The nanobody in this study covered a patch of beta strands on a DUF4253 domain-containing protein from Sphingomonadaceae. Aromatic side chains lay along the strands, bordered by polar and acidic loops and short stretches of helix. All structures and binding effects described here were computed by a prediction model, and none was measured in a lab.

Target sequence: MRWGNWNACPSPEIHVAALRYWHHRYGAELIGLNGDTINMRASRRPSTKAEALNLARDQFYYCADIVYQGTETLAPLAAGLMDSDWWFFWWD

Starting nanobody: QVQLVESGGGLVQPRGSLRLSCAASGFTSPPTYESWYRQAPGKEREMVSTIRVSTGRPNYSDSVKGRFTISRDNAKNTVYLHMNSLKPEDTAVYYCNAYSGSRFPWGQGTQVTVSS

Computed backbone of the complex, before any changes:
């Protein structure tokens, strides 16, 4: 597939690997999928700020725009992961 | 301080139409995405539609594509869900949500009932 200069959506294999990894770690389940977004709901939250920052960094590597066009830095993303079960990703 | 209030739900016959509204207040800056979700009794909340606030770009789940339209009035901070060709399986509480990365405020929901 050619997506040009988009902030590239990763391959299907990477999406599957991320879903499996986060299902194992956080009980993340796919809740929504459409043309540009993936939404998940976790059954477990990170329990410490350090764990939340690690998860935020992993989410940033998976979907950079949730930081670059979203929270701007990792700390607000990590705070949101400690306060909510709901994860939201998009690719332009 | 952020509040989302859904309205426009009701009882409608199959193939009927409804327009849902979600009025937002308390935002200091626009959210990145606004979305509609729905939850039928005994089921998990599921995504229905999303809109990218900065561009107005809509997207839809396959179950509603072609029947529902999401739009946003930026001046009123209000997002709409225009629902056409309604089916009994569309019966649910409809929730709006705003995503800003660190916060995911939800509305209280509005009931849509499509009865045969």
């Amino acid at each position: 597939m050619r997506w040009g200069n988009w902030n590239a959506c990763p391959s299907p294999e990477i999406h599957v690997a991320a879903l499996r990894y986060w299902h194992h770690r956080y009980g993340a389940e796919l809740i929504g999928l459409n043309g540009d977004t993936i939404n998940m709901r976790a059954s477990r939250r990170p329990s410490t700020k350090a764990e939340a920052l690690n998860l935020a960094r992993d989410q940033f590597y998976y979907c950079a725009d949730i930081v670059y066009q979203g929270t701007e830095t990792l700390a607000p993303l990590a705070a949101g992961l400690m306060d909510s079960d709901w994860w939201f990703f998009w690719w332009d | 301080q952020v509040q989302l209030v859904e309205s426009g739900g009701g009882l409608v016959q199959p193939r009927g139409s409804l327009r849902l509204s979600c009025a937002a207040s308390g935002f200091t800056s626009p959210p990145t995405y606004e979305s509609w979700y729905r939850q039928a009794p005994g089921k998990e909340r599921e995504m229905v539609s999303t809109i990218r606030v900065s561009t107005g770009r809509p997207n839809y789940s396959d179950s509603v594509k072609g029947r529902f339209t999401i739009s946003r009035d930026n001046a009123k901070n209000t997002v709409y869900l225009h629902m056409n060709s309604l089916k009994p399986e569309d019966t649910a509480v409809y929730y709006c949500n705003a995503y800003s990365g660190s916060r995911f405020p939800w509305g209280q929901g509005t009931q849509v009932t499509v009865s045969s």

Residues are numbered sequentially along each chain, without an antibody numbering scheme.

## Variant 1: T32D/S35D/R52K/R57Y

T32D/S35D/R52K/R57Y ranked far below the starting design and yielded no reliable pose. The binder's Thr32 had rested on target Trp90, Ser35 had grazed target Phe88, and Arg52 and Arg57 had formed salt bridges to target Asp92 and Asp36. Placing acids beside aromatic rings or removing a charge pair could have been responsible.

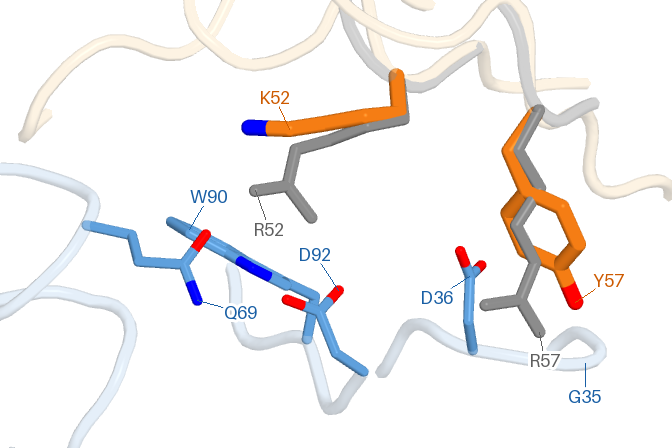
R57Y and R52K, overlaid on the earlier pose, with old side chains gray, new ones orange and target residues including Asp36 and Asp92 blue. These views use one predicted model apiece and draw its polar contacts as dashes; the description keeps to bonds found in a majority of the models.

## Variant 2: N59D/Y99R

N59D/Y99R was expected to hurt badly, and the binder could not be placed with confidence. Its CDR2 Asn59 had hydrogen-bonded to target Asp36, which might repel an aspartate. In CDR3, arginine replaced a ring that had lain against target Phe88 and Trp90.

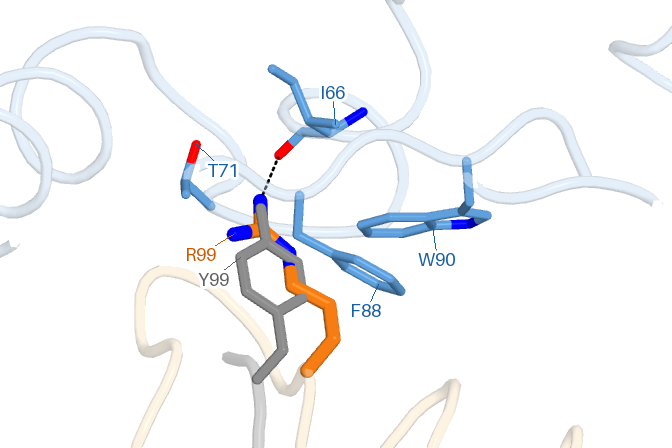
Y99R with target Phe88 and Trp90.

## Variant 3: T32I/S35Q

T32I/S35Q ranked higher and became the best design so far. In CDR1, Ile32 offered target Trp90 a more hydrophobic partner, while the longer Gln35 lay against target Phe88 and hydrogen-bonded to target Asn39. Either gain may have outweighed the CDR2 contacts that were lost.

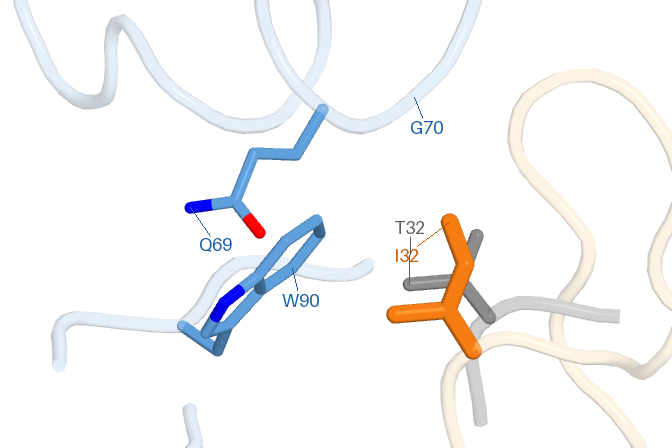
T32I with target Gln69, Gly70 and Trp90.

## Variant 4: T50L/N59K

With T50L/N59K, the design ranked much lower and had no dependable pose. The binder's Thr50 and Asn59 had hydrogen-bonded to Asn34 and Asp36 in a target loop, where larger side chains may have fitted poorly.

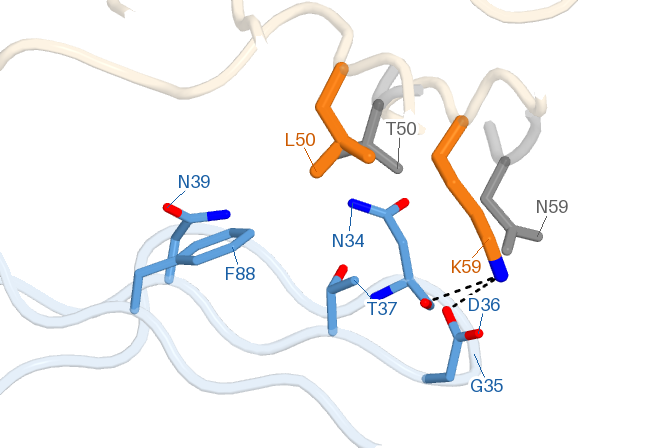
N59K and T50L with target Asn34, Asp36 and Thr37.

## Variant 5: Y33F/T50N

Y33F/T50N was expected to help and was carried forward. Losing the hydroxyl at binder position 33 removed a hydrogen bond to target Asp36, but the ring stayed against target Thr37, Phe88 and Trp90, suggesting that it was the part that mattered. Binder position 50 switched its hydrogen bond from target Asn34 to Thr37.

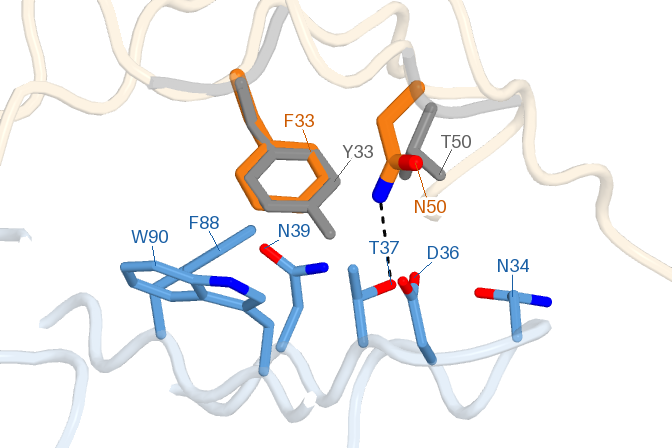
Y33F and T50N with target Asn34, Thr37, Phe88 and Trp90.

## Variant 6: S102N

S102N left the ranking about level and was not kept. The new CDR3 asparagine reached target Thr71 and hydrogen-bonded to the backbone of target Pro76, a residue the serine had only touched. A bond between the binder's Tyr60 backbone and target Asn34 disappeared, perhaps offsetting the gain.

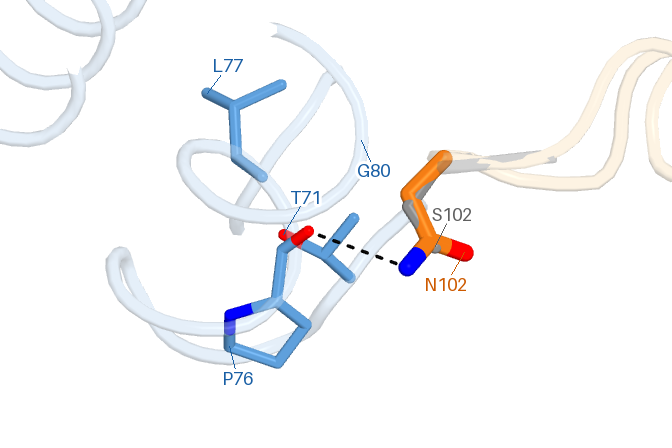
S102N with target Thr71 and Pro76.

## Variant 7: F104Y

F104Y ranked below the best design so far. This CDR3 ring still touched target Trp86 and Phe88 but no longer Trp87. The added hydroxyl may have been a poor match for that nonpolar surface.

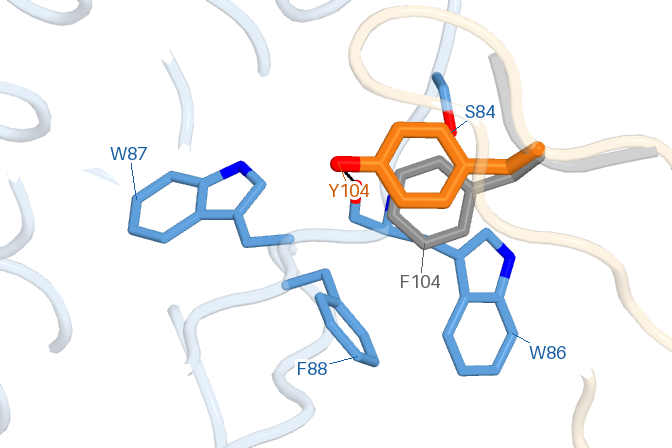
F104Y with target Trp86, Trp87 and Phe88.

## Variant 8: R57H/F104S

R57H/F104S fell far down the ranking. The binder's His57 only brushed target Asp36, where arginine had made a salt bridge, and Ser104 kept none of phenylalanine's steady aromatic contacts. Either loss could explain the drop.

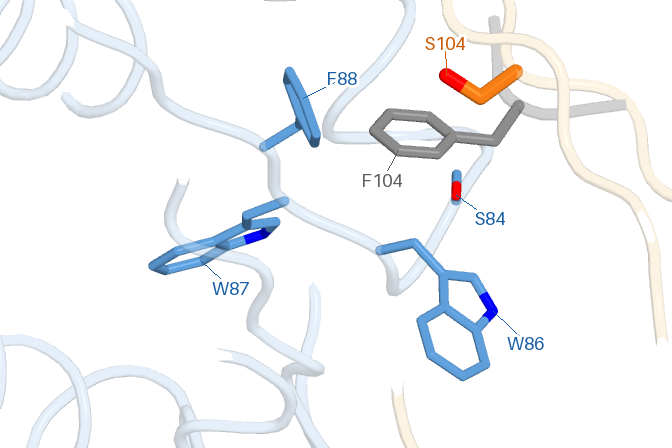
F104S with target Trp86, Trp87 and Phe88.

## Variant 9: I32Y/R52L/R57S/N59R

I32Y/R52L/R57S/N59R was expected to hurt greatly, and no convincing complex emerged. It removed the arginines that had paired with target Asp92 and Asp36. It also enlarged binder residue 32 beside target Trp90 and residue 59 beside target Asn34, so no single cause could be identified.

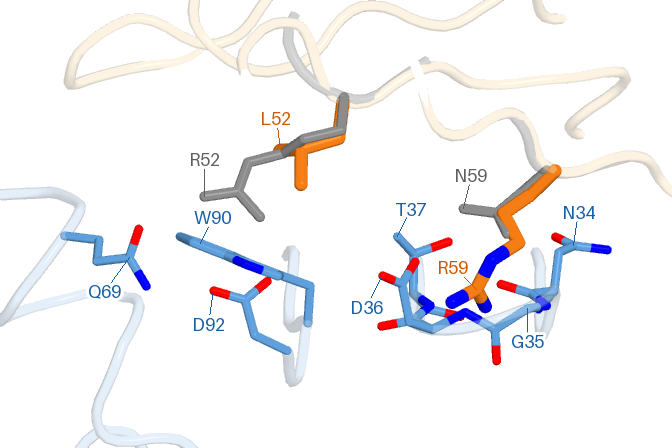
N59R and R52L, overlaid on the earlier pose, with target Asn34, Asp36, Gln69 and Asp92.

## Variant 10: N50T/R52K/S102N/F104M

N50T/R52K/S102N/F104M ranked higher, and all four mutations were kept. The restored Thr50 bonded to target Asn34 again, and Lys52 preserved arginine's links to target Gln69 and Asp92. The binder's Asn102 bonded to the target's Pro76 backbone, while its flexible, nonpolar Met104 lay against target Trp86 and Phe88. S102N alone had made little difference, so the gain probably involved the other mutations or the combination.

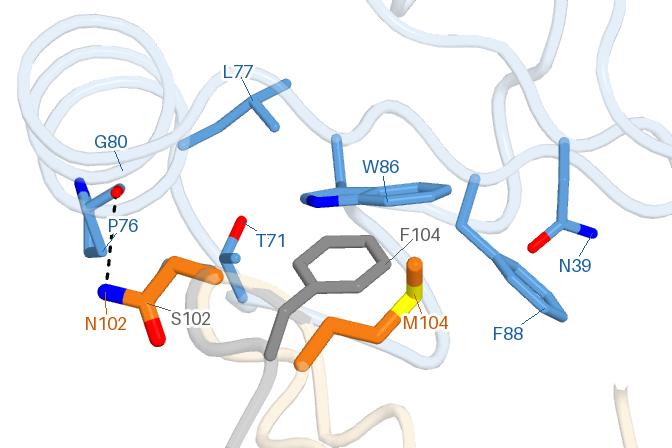
F104M and S102N with target Thr71, Pro76, Trp86 and Phe88.

## Variant 11: I32P/Q35A/T50N/R57S

I32P/Q35A/T50N/R57S ranked far lower, with its placement uncertain. The binder's Ala35 could not replace glutamine's hydrogen bond to target Asn39, nor Ser57 the salt bridge to target Asp36, and proline may have distorted CDR1. Asn50 had appeared in an earlier best design, making it a less likely culprit.

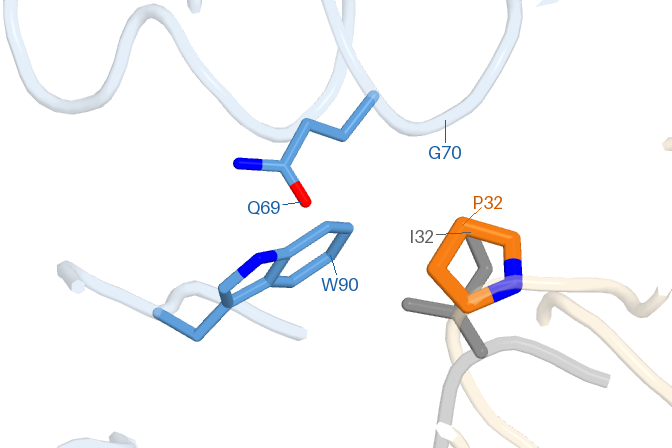
I32P with target Gln69, Gly70 and Trp90.

## Variant 12: Q35K/R57K

Q35K/R57K was expected to hurt severely. The contacts did not explain why: the binder's Lys35 still met target Asn39 and Phe88, and its Lys57 still paired with target Asp36. One possibility is the cost of partly burying a charge at position 35.

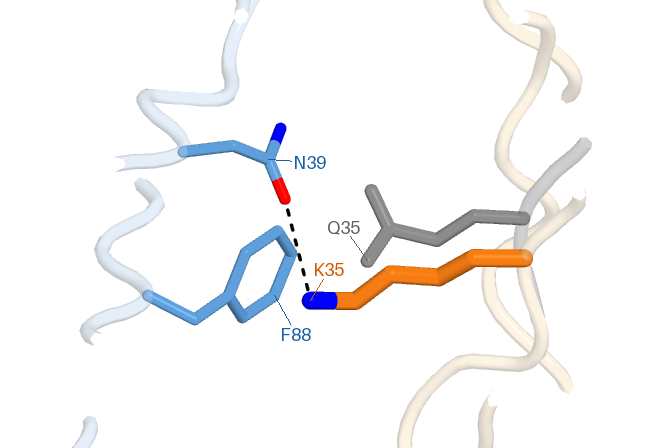
Q35K with target Asn39 and Phe88.

## Variant 13: I32H

I32H ranked lower. The histidine touched target Gly70 and hydrogen-bonded to the target's Gln69 backbone, but it gave up isoleucine's contact with target Trp90, and the binder's Lys52 lost its own bond to Gln69. The new polar contact apparently did not repay those losses.

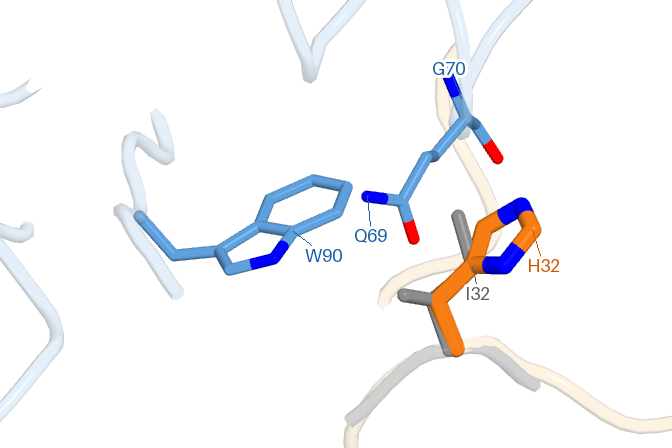
I32H with target Gln69, Gly70 and Trp90.

## Variant 14: Y99F

Y99F was expected to help, and it joined the best design so far. The ring stayed on target Phe88 and Trp90, while the binder's Met104 lost touch with that Phe88, so the contacts offered no clear explanation. Shedding a hydroxyl with no bonding partner on the target may have made the ring easier to bury.

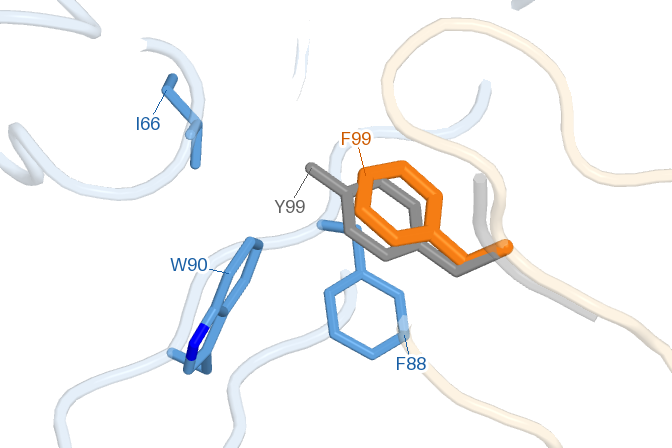
Y99F with target Ile66, Phe88 and Trp90.

## Variant 15: Q35S/K52R

Q35S/K52R, which restored two starting residues, ranked much lower. The binder's Arg52 kept lysine's partners, but Ser35 lost the bond to target Asn39 and scarcely reached target Phe88. The salt bridge from binder Arg57 to target Asp36 also vanished. Shortening residue 35 seemed the likelier cause, though it was not tested alone.

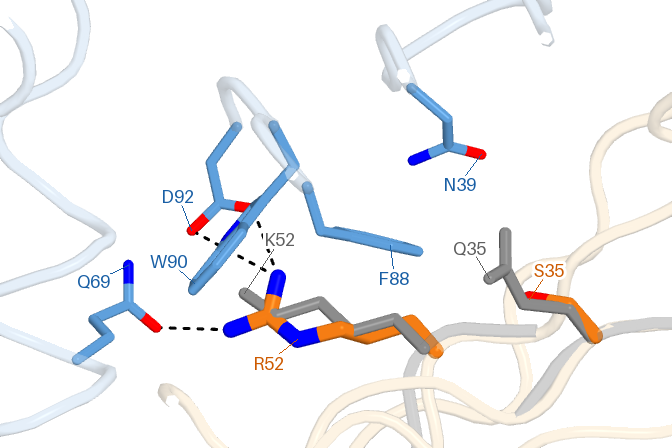
K52R and Q35S with target Asn39, Gln69, Phe88 and Asp92.

## Variant 16: N102E/M104I

N102E/M104I ranked far below the best design so far and gave no trustworthy pose. Glutamate's side chain cannot normally donate a hydrogen bond, as asparagine presumably had to the target's Pro76 backbone. Branched isoleucine might also have fitted target Trp86 less easily than methionine.

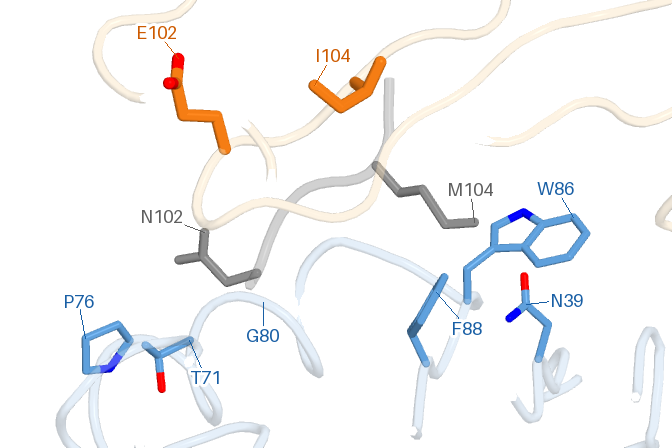
N102E and M104I, overlaid on the earlier pose, with target Thr71, Pro76 and Trp86.

## Variant 17: F33N

F33N alone was expected to hurt a great deal, leaving the binder without a credible position. Its Phe33 had lain against target Thr37, Phe88 and Trp90, a surface that a small polar amide probably could not cover.

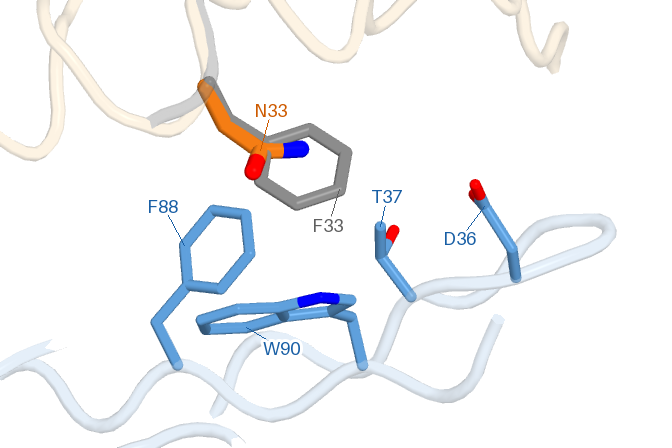
F33N, overlaid on the earlier pose, with target Thr37, Phe88 and Trp90.

## The final design

Variant 14 was the best overall. Carrying T32I/Y33F/S35Q/R52K/Y99F/S102N/F104M, it ranked far above the start and had a confidently predicted interface.

Final nanobody: QVQLVESGGGLVQPRGSLRLSCAASGFTSPPIFEQWYRQAPGKEREMVSTIKVSTGRPNYSDSVKGRFTISRDNAKNTVYLHMNSLKPEDTAVYYCNAFSGNRMPWGQGTQVTVSS

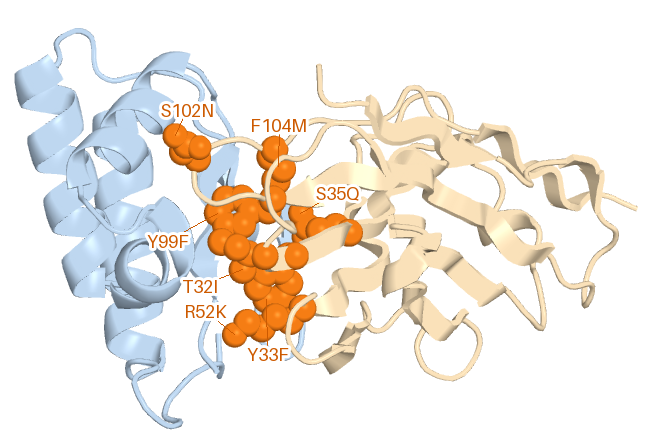
The final complex, with the target pale blue, the binder pale orange and side chains that differ from the start as orange spheres.

## What this target wants

The predictions favored nonpolar cover for the target's aromatic strand: binder Phe33 and Phe99 on target Phe88 and Trp90, with Ile32 alongside, and binder Met104 and framework Trp106 on target Trp86.

Around that core, they favored matched polar partners. The binder's Gln35 reached target Asn39, its compact Thr50 and Asn59 bonded to target Asn34 and Asp36, and its positively charged Lys52 and Arg57 paired with target Asp92 and Asp36. These preferences were less certain because they came from combined mutations.

Single mutations argued against histidine at binder position 32, asparagine at 33, and ring hydroxyls at 99 and 104. The combined variants also suggested avoiding charges at 35 and 59, a short side chain at 35, and any loss of Arg57.